The target is a DUF3052 family protein from Undibacterium.

Target sequence: MHTLLKKLNWKQQAPTVVLHADAAQLALLDIPAAHPCLLQMDALQPARFFIVFVATRQRLEQALSAILPQAEGDAILWMVYPKKSSALYAGELSRDHGWDSLRAAGWDTVRQVAFDEDWSALRFRRLGFIGQS

Starting minibinder sequence: SEYAEFKEFYDKYGNYSPAFRQKFEEYVAALRRAAAKGEEASEQDEDIIAYYAEKLRLLMREVREELRRQ

Modelled complex:
């Protein structure tokens, strides 16, 4: 469980939402078998921890329409997008570009970490909670 | 079949193991969503089903080990 989820500030929030992950990404996360995990946009429930893999603006907008109504309270929202340096993946998003609709919805970035060598994880938080511990 | 094995375990031990019960319900939901898509089901649908199946196999092992120790 520990290294990647700890890096993403996972505190065993239940359910944990993971969207658009491939099999290798799910294996890297290694979420405990007993932990409630939602992987499909049409089966979401209120949640406080989201990991969303997105390469395109279309995929991002689809995911936002599904997750934002379900994001409860001070939810942690990780947007995971391809690094510019990746030889394997390309995308339309970067640290500074592509997030206008998420910002318009009242979220902004608080930190970025590497998910792996090909993907960056960018954490968003609701504006009302930014600056709180 | 794999579903039949999980279903039998669910019927027998679902009340003993809330974790297995929950994961089986997630697995069934994933199967139903893929079935509703028919031929349009994607590789991602199969990956999701495989994810839940792997977790169910781990939980079955854990429950069997617990029962063996009683």
């Amino acid at each position: 469980m520990h290294t990647l989820l700890k890096k993403l500030n996972w505190k065993q929030q239940a359910p944990t939402v993971v969207l658009h992950a491939d099999a290798a990404q799910l294996a890297l996360l290694d979420i405990p078998a007993a932990h409630p995990c939602l992987l499909q946009m049409d089966a979401l429930q209120p949640a406080r921890f989201f990991i969303v893999f997105v390469a395109t603006r279309q995929r991002l907008e689809q995911a936002l329409s599904a997750i934002l109504p379900q994001a409860e309270g001070d939810a942690i929202l990780w947007m995971v997008y391809p690094k510019k340096s990746s030889a394997l993946y390309a995308g339309e998003l970067s640290r500074d570009h592509g997030w206008d609709s998420l910002r318009a919805a009242g979220w902004d970035t608080v930190r970025q970490v590497a998910f792996d060598e090909d993907w960056s994880a960018l954490r968003f938080r609701r504006l009302g909670f930014i600056g709180q511990s | 079949s794999e579903y039949a094995e999980f279903k039998e375990f669910y019927d027998k031990y679902g009340n003993y193991s809330p974790a297995f019960r929950q994961k089986f319900e997630e697995y069934v939901a994933a199967l139903r969503r893929a079935a509703a898509k028919g031929e349009e089901a994607s590789e991602q649908d199969e990956d999701i089903i495989a994810y839940y199946a792997e977790k169910l196999r781990l939980l079955m092992r854990e429950v069997r080990e617990e029962l063996r120790r009683q």

All structures described here are predicted, and the binding outcomes are computed from their interfaces rather than measured.

Trial 1 changes Ala19 to Gly in binder helix 2, where the alanine rests against target Ala34. The replacement is predicted to leave the binder about as potent at binding the target and is not kept. Glycine only grazes Ala34, suggesting that the lost methyl group contributes little.

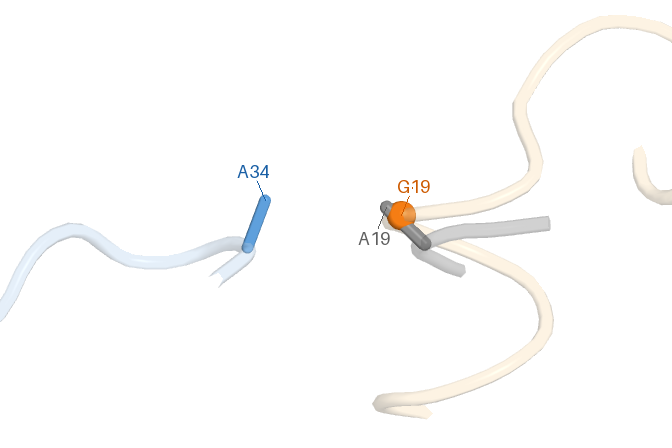
Ala19 to Gly beside target Ala34, with the old side chain in gray, the new residue in orange and target residues in blue. These views use one predicted model apiece and draw its polar contacts as dashes; the text follows the consensus of the predictions, so the two can differ.

Trial 2 concerns Asp47 to Leu in helix 3, where the aspartate hardly reaches target Ala23. It helps predicted binding greatly, and the variant becomes the best design so far. Leucine lies against target Asp22 and Ala23, probably adding nonpolar contact while removing a negative charge near Asp22.

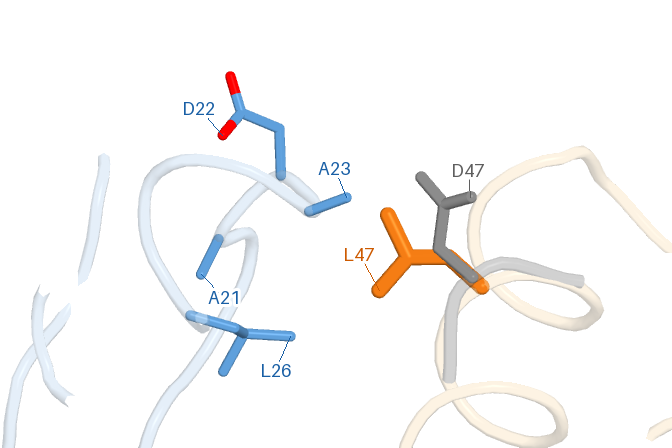
Asp47 to Leu with target Ala21, Asp22, Ala23 and Leu26.

Trial 3 changes Lys55 to Trp in helix 3. The lysine hydrogen bonds to the backbone of target Ile31 and contacts target Ala33. Engineered into the best design so far, the replacement loosens modelled binding sharply and is dropped. Tryptophan meets target Ala33, Cys37 and Leu39, but the hydrogen bond disappears and binder Tyr51 loses contact with Leu39. The large ring may crowd its neighbours.

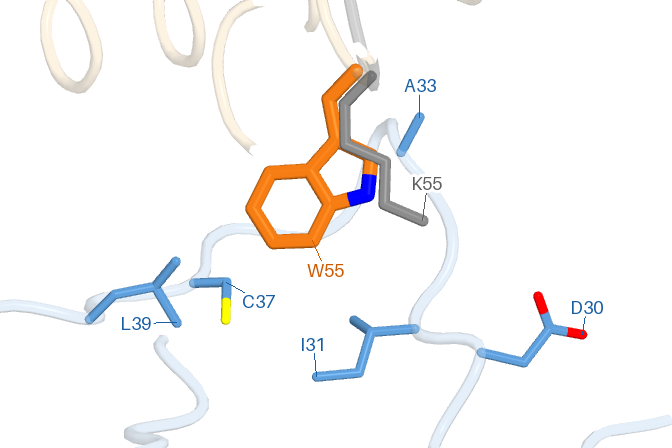
Lys55 to Trp with target Ile31, Ala33, Cys37 and Leu39.

Trial 4 changes Leu59 to Phe in helix 3, where the leucine touches target Ala33 and Ala34. In silico, this should lower affinity substantially, so leucine stays. Phenylalanine retains only Ala34, while binder Arg33 shifts its packing from target Ala43 to Asp42. A rigid ring may fit these alanines less well than a branched chain.

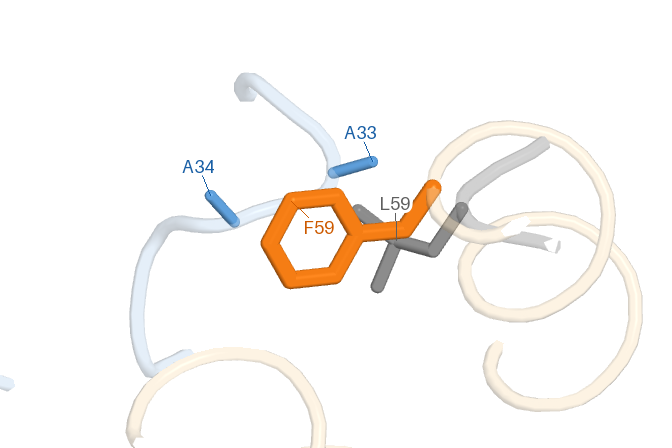
Leu59 to Phe with target Ala33 and Ala34.

Trial 5 changes Lys55 to Asn, again removing the lysine that reaches target Ala33 and the Ile31 backbone. The replacement is predicted to render the binder more potent at binding and is carried forward. Asparagine keeps the Ala33 contact without the hydrogen bond, so that bond appears dispensable and a compact side chain seems to suit the site.

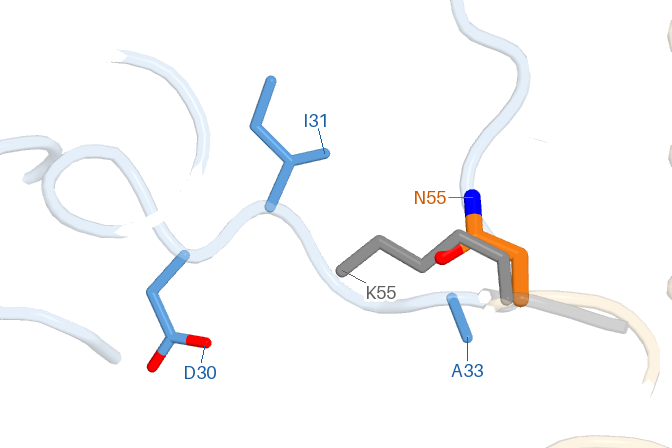
Lys55 to Asn with target Asp30, Ile31 and Ala33.

Trial 6 turns to Lys23 to Ile in helix 2, where the lysine donates a hydrogen bond to the backbone of target His35. It hurts predicted binding severely and is discarded. Isoleucine contacts target Ala34 instead, and binder Glu26 loses its bond to the target Cys37 backbone. This stretch of backbone probably favors a long, flexible donor.

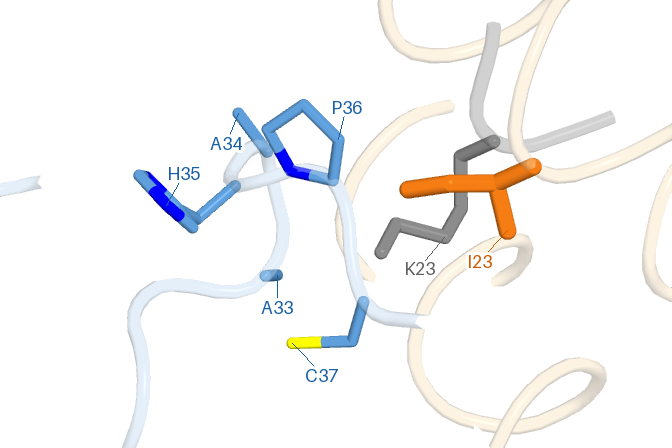
Lys23 to Ile along the target loop from Ala33 to Cys37.

Trial 7 changes Glu26 to Leu in binder helix 2, removing the glutamate that bonds to the target Cys37 backbone. Built into the best design so far, the replacement tightens modelled binding and is retained. Leucine settles against target Leu38, binder Leu47 reaches target Leu26, and binder Tyr52 gains a hydrogen bond to the target Leu39 backbone. Nonpolar packing and closer seating apparently outweigh the lost bond.

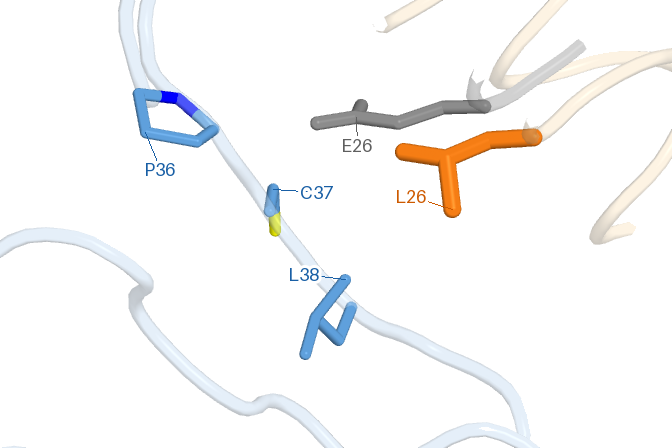
Glu26 to Leu with target Pro36, Cys37 and Leu38.

Trial 8 repeats Ala19 to Gly in the updated binder, whose alanine still touches target Ala34. In silico, this should not appreciably alter affinity, and alanine stays. The Ala34 contact fades and binder Leu47 parts from target Leu26, suggesting that neither contact is decisive.

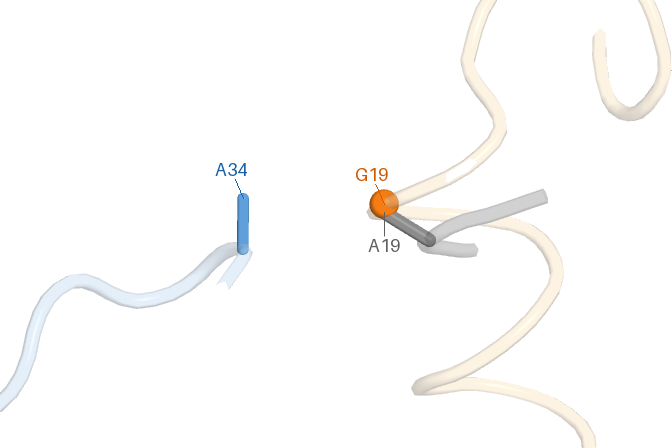
Ala19 to Gly beside target Ala34.

Trial 9 changes binder Leu26 to Phe, where the leucine adjoins target Leu38. The replacement is predicted to render the binder neither clearly more nor less potent at binding, and it is not adopted. The ring spans target Pro15, Pro36, Cys37 and Leu38, while binder Tyr27 gains contact with target Ala34 and His35 and bonds to the His35 backbone. However, binder Ala19 leaves Ala34, and binder Lys23 loses its bonds to the target backbone at Ala33 and His35. The gains and losses plausibly cancel.

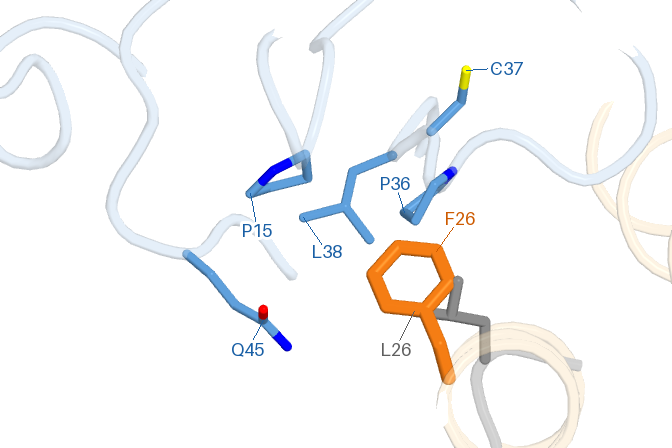
Leu26 to Phe with target Pro15, Pro36, Cys37 and Leu38, the old binder superimposed on the new pose.

Trial 10 revisits Leu59 to Phe, with the leucine still against target Ala33 and Ala34. It hurts predicted binding greatly and is rejected. The variant cannot be placed reliably on the target, so its contacts are unknown, but the repeated result suggests limited room for a ring.

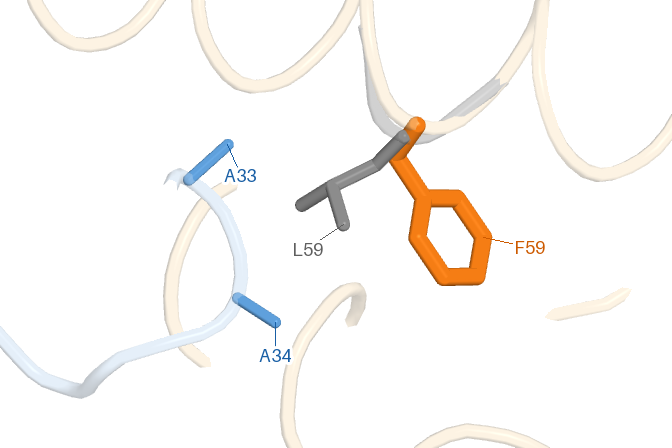
Leu59 to Phe with target Ala33 and Ala34, the variant overlaid on the earlier pose.

Trial 11 changes Ile48 to Tyr in helix 3, where the isoleucine covers target Leu39 and Gln40. Introduced into the best design so far, the replacement loosens computed binding and is set aside. Tyrosine keeps those contacts and bonds to the Leu39 backbone, and binder Tyr51 gains contact with target Cys37. These contacts do not explain the decline.

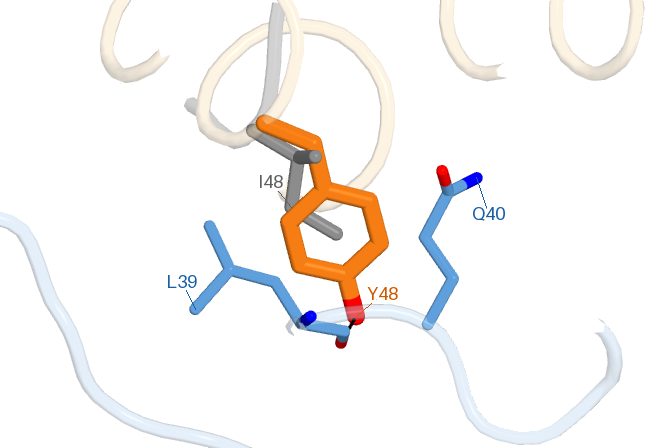
Ile48 to Tyr with target Leu39 and Gln40.

Trial 12 changes Asn55 to Ser, where the asparagine touches target Ala33. In silico, affinity should stay about the same, and asparagine remains. Serine makes the same contact, consistent with a site that accepts small polar side chains.

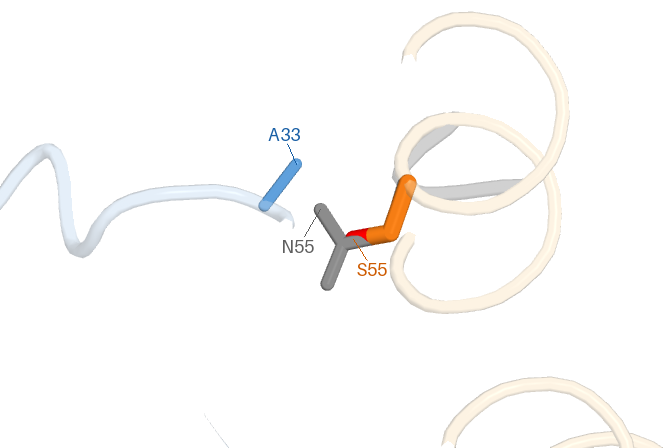
Asn55 to Ser beside target Ala33.

Trial 13 changes Ala19 to Glu at the contact with target Ala34. The replacement is predicted to render the binder far less potent at binding and is not kept. No dependable bound arrangement emerges. Since glycine is tolerated, the added bulk or charge is a likelier cause than the loss of alanine.

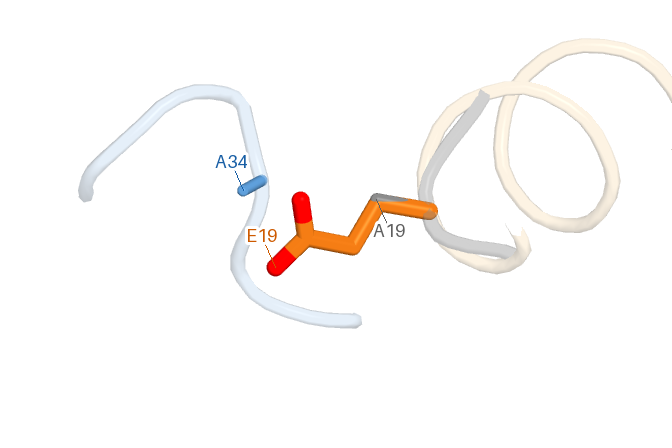
Ala19 to Glu beside target Ala34, the variant overlaid on the earlier pose.

Trial 14 considers Ala30 to Asn in helix 2, where the alanine just brushes target Gln40. It makes little difference to predicted binding and is not carried forward. The asparagine and binder Asp45 each gain a hydrogen bond to Gln40, but binder Arg33 stops packing against target Asp42, and binder Tyr52 loses its bond to the target Leu39 backbone. The new polar contacts may merely offset these losses.

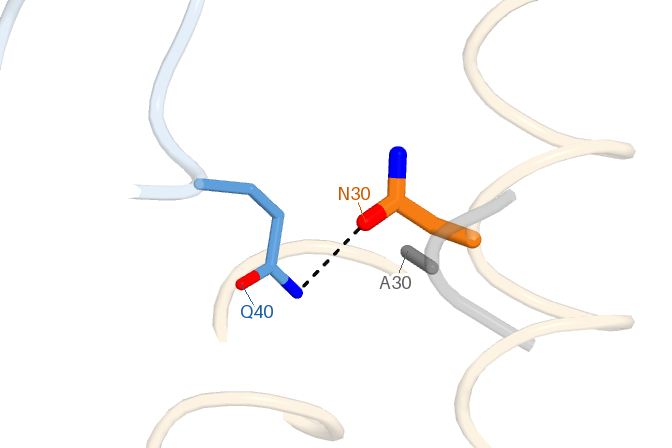
Ala30 to Asn beside target Gln40.

Trial 15 changes Asn55 to Trp, where the asparagine sits against target Ala33. Engineered into the best design so far, the replacement greatly loosens modelled binding and is discarded. The binder's placement becomes uncertain. Alongside the other variants at this position, the result suggests that tryptophan is too large.

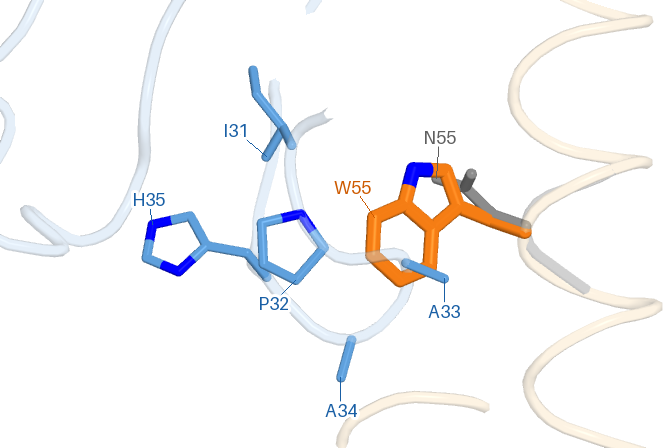
Asn55 to Trp along target Ile31 to His35, the variant overlaid on the earlier pose.

Trial 16 changes Tyr52 to Arg in helix 3. The tyrosine lies against target Leu39 and hydrogen bonds to the target backbone at Cys37 and Leu39. In silico, the replacement should lower affinity steeply, so tyrosine stays. The prediction yields no trustworthy complex. Arginine can donate hydrogen bonds, but its flexible, charged chain probably cannot reproduce the ring's packing and bonding geometry.

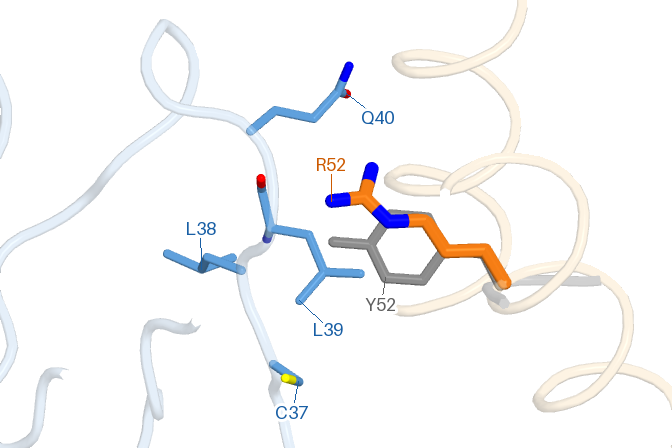
Tyr52 to Arg along target Cys37 to Gln40, the variant overlaid on the earlier pose.

Trial 17 changes Tyr52 to Phe, keeping the ring that meets target Leu39 and removing the hydroxyl that bonds to the Cys37 and Leu39 backbone. This is predicted to render the binder much less potent at binding and is rejected. Although no reliable pose is available to inspect, the residues differ only by the hydroxyl, which points to its hydrogen bonds as an anchor.

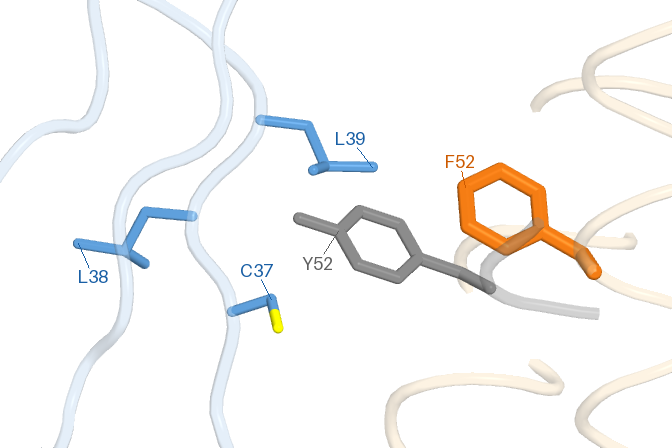
Tyr52 to Phe with target Cys37, Leu38 and Leu39.

Trial 18 takes up Asn15 to Asp in helix 1, where the asparagine has no consistent contact with the target. It leaves predicted binding essentially unchanged and is not adopted. Aspartate likewise finds no lasting partner, which probably explains the tolerance. Packing lapses between binder Arg33 and target Asp42, and between binder Leu47 and target Leu26, at no evident cost.

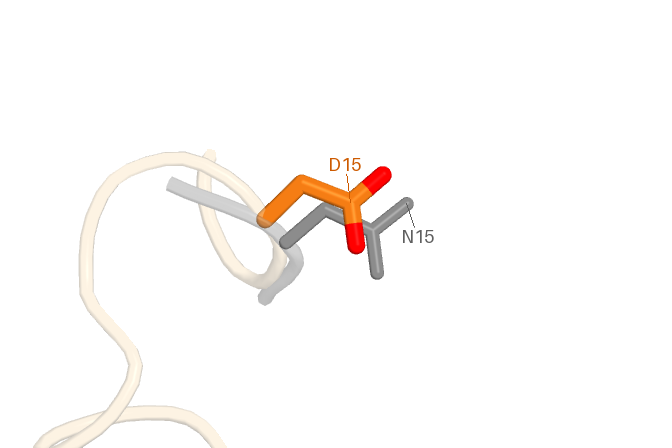
Asn15 to Asp, with no target residue near enough to be drawn.

Trial 19 changes Lys23 to Tyr, where the lysine bonds to the target backbone at Ala33 and His35. Placed in the best design so far, the replacement loosens predicted binding severely and is dropped. Tyrosine keeps the His35 bond and contacts target Ala34 and His35, but the binder shifts: its Ala19 leaves Ala34, and its Asn55 and Leu59 leave Ala33. A donor alone thus seems insufficient, and lysine's slender shape or charge may also matter.

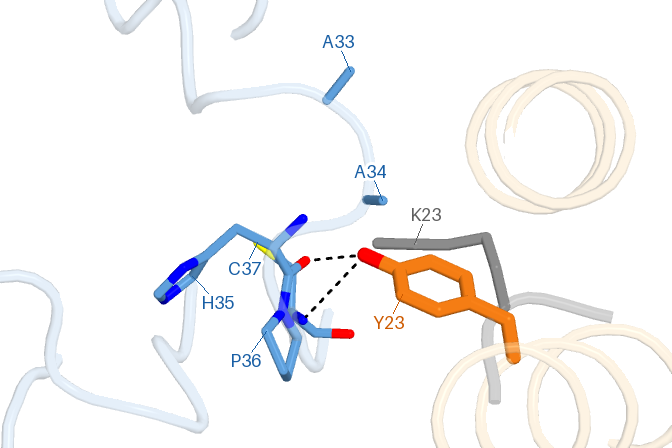
Lys23 to Tyr along the target loop from Ala33 to Cys37.

The best design overall is that of trial 7, combining Asp47 to Leu, Lys55 to Asn and Glu26 to Leu. Its predicted binding is far better than that of the starting design, and its interface is modelled with confidence.

Final sequence: SEYAEFKEFYDKYGNYSPAFRQKFELYVAALRRAAAKGEEASEQDELIIAYYAENLRLLMREVREELRRQ

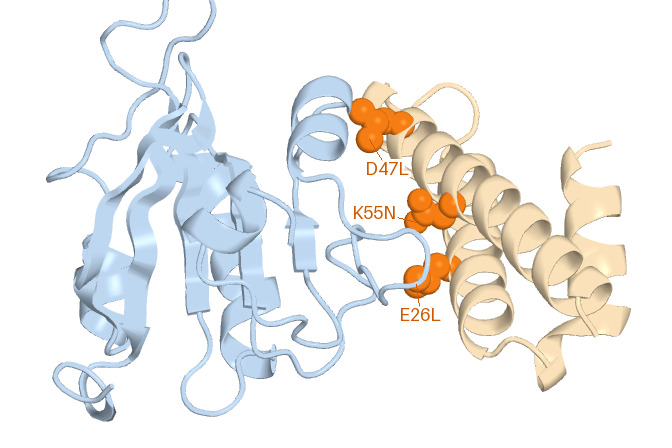
The whole final complex, with the target in pale blue, the binder in pale orange and side chains that differ from the start as orange spheres.

The predictions favor a binder whose helices 2 and 3 combine hydrogen bonds to the target's loop backbone with nonpolar packing nearby. Binder Tyr52 supplies a hydroxyl to the target backbone at Cys37 and Leu39, and binder Lys23 supplies a flexible donor at Ala33 and His35. For packing, the favored binder residues are leucine at 47 against target Asp22, Ala23 and Leu26, leucine or phenylalanine at 26 against target Leu38, isoleucine at 48 against target Leu39 and Gln40, and leucine at 59 against target Ala33 and Ala34. Those target alanines also favor small partners, namely asparagine or serine at binder position 55 and alanine or glycine at 19. Binder Gln22, Gln44, Tyr51, Leu58 and Arg33, which forms a salt bridge with target Asp42, complete the modelled interface but are untested.

The predictions disfavor acidic residues at binder positions 19, 26 and 47, tyrosine at 48, tryptophan at 55 and phenylalanine at 59. They also weigh against isoleucine or tyrosine in place of Lys23, and arginine or phenylalanine in place of Tyr52.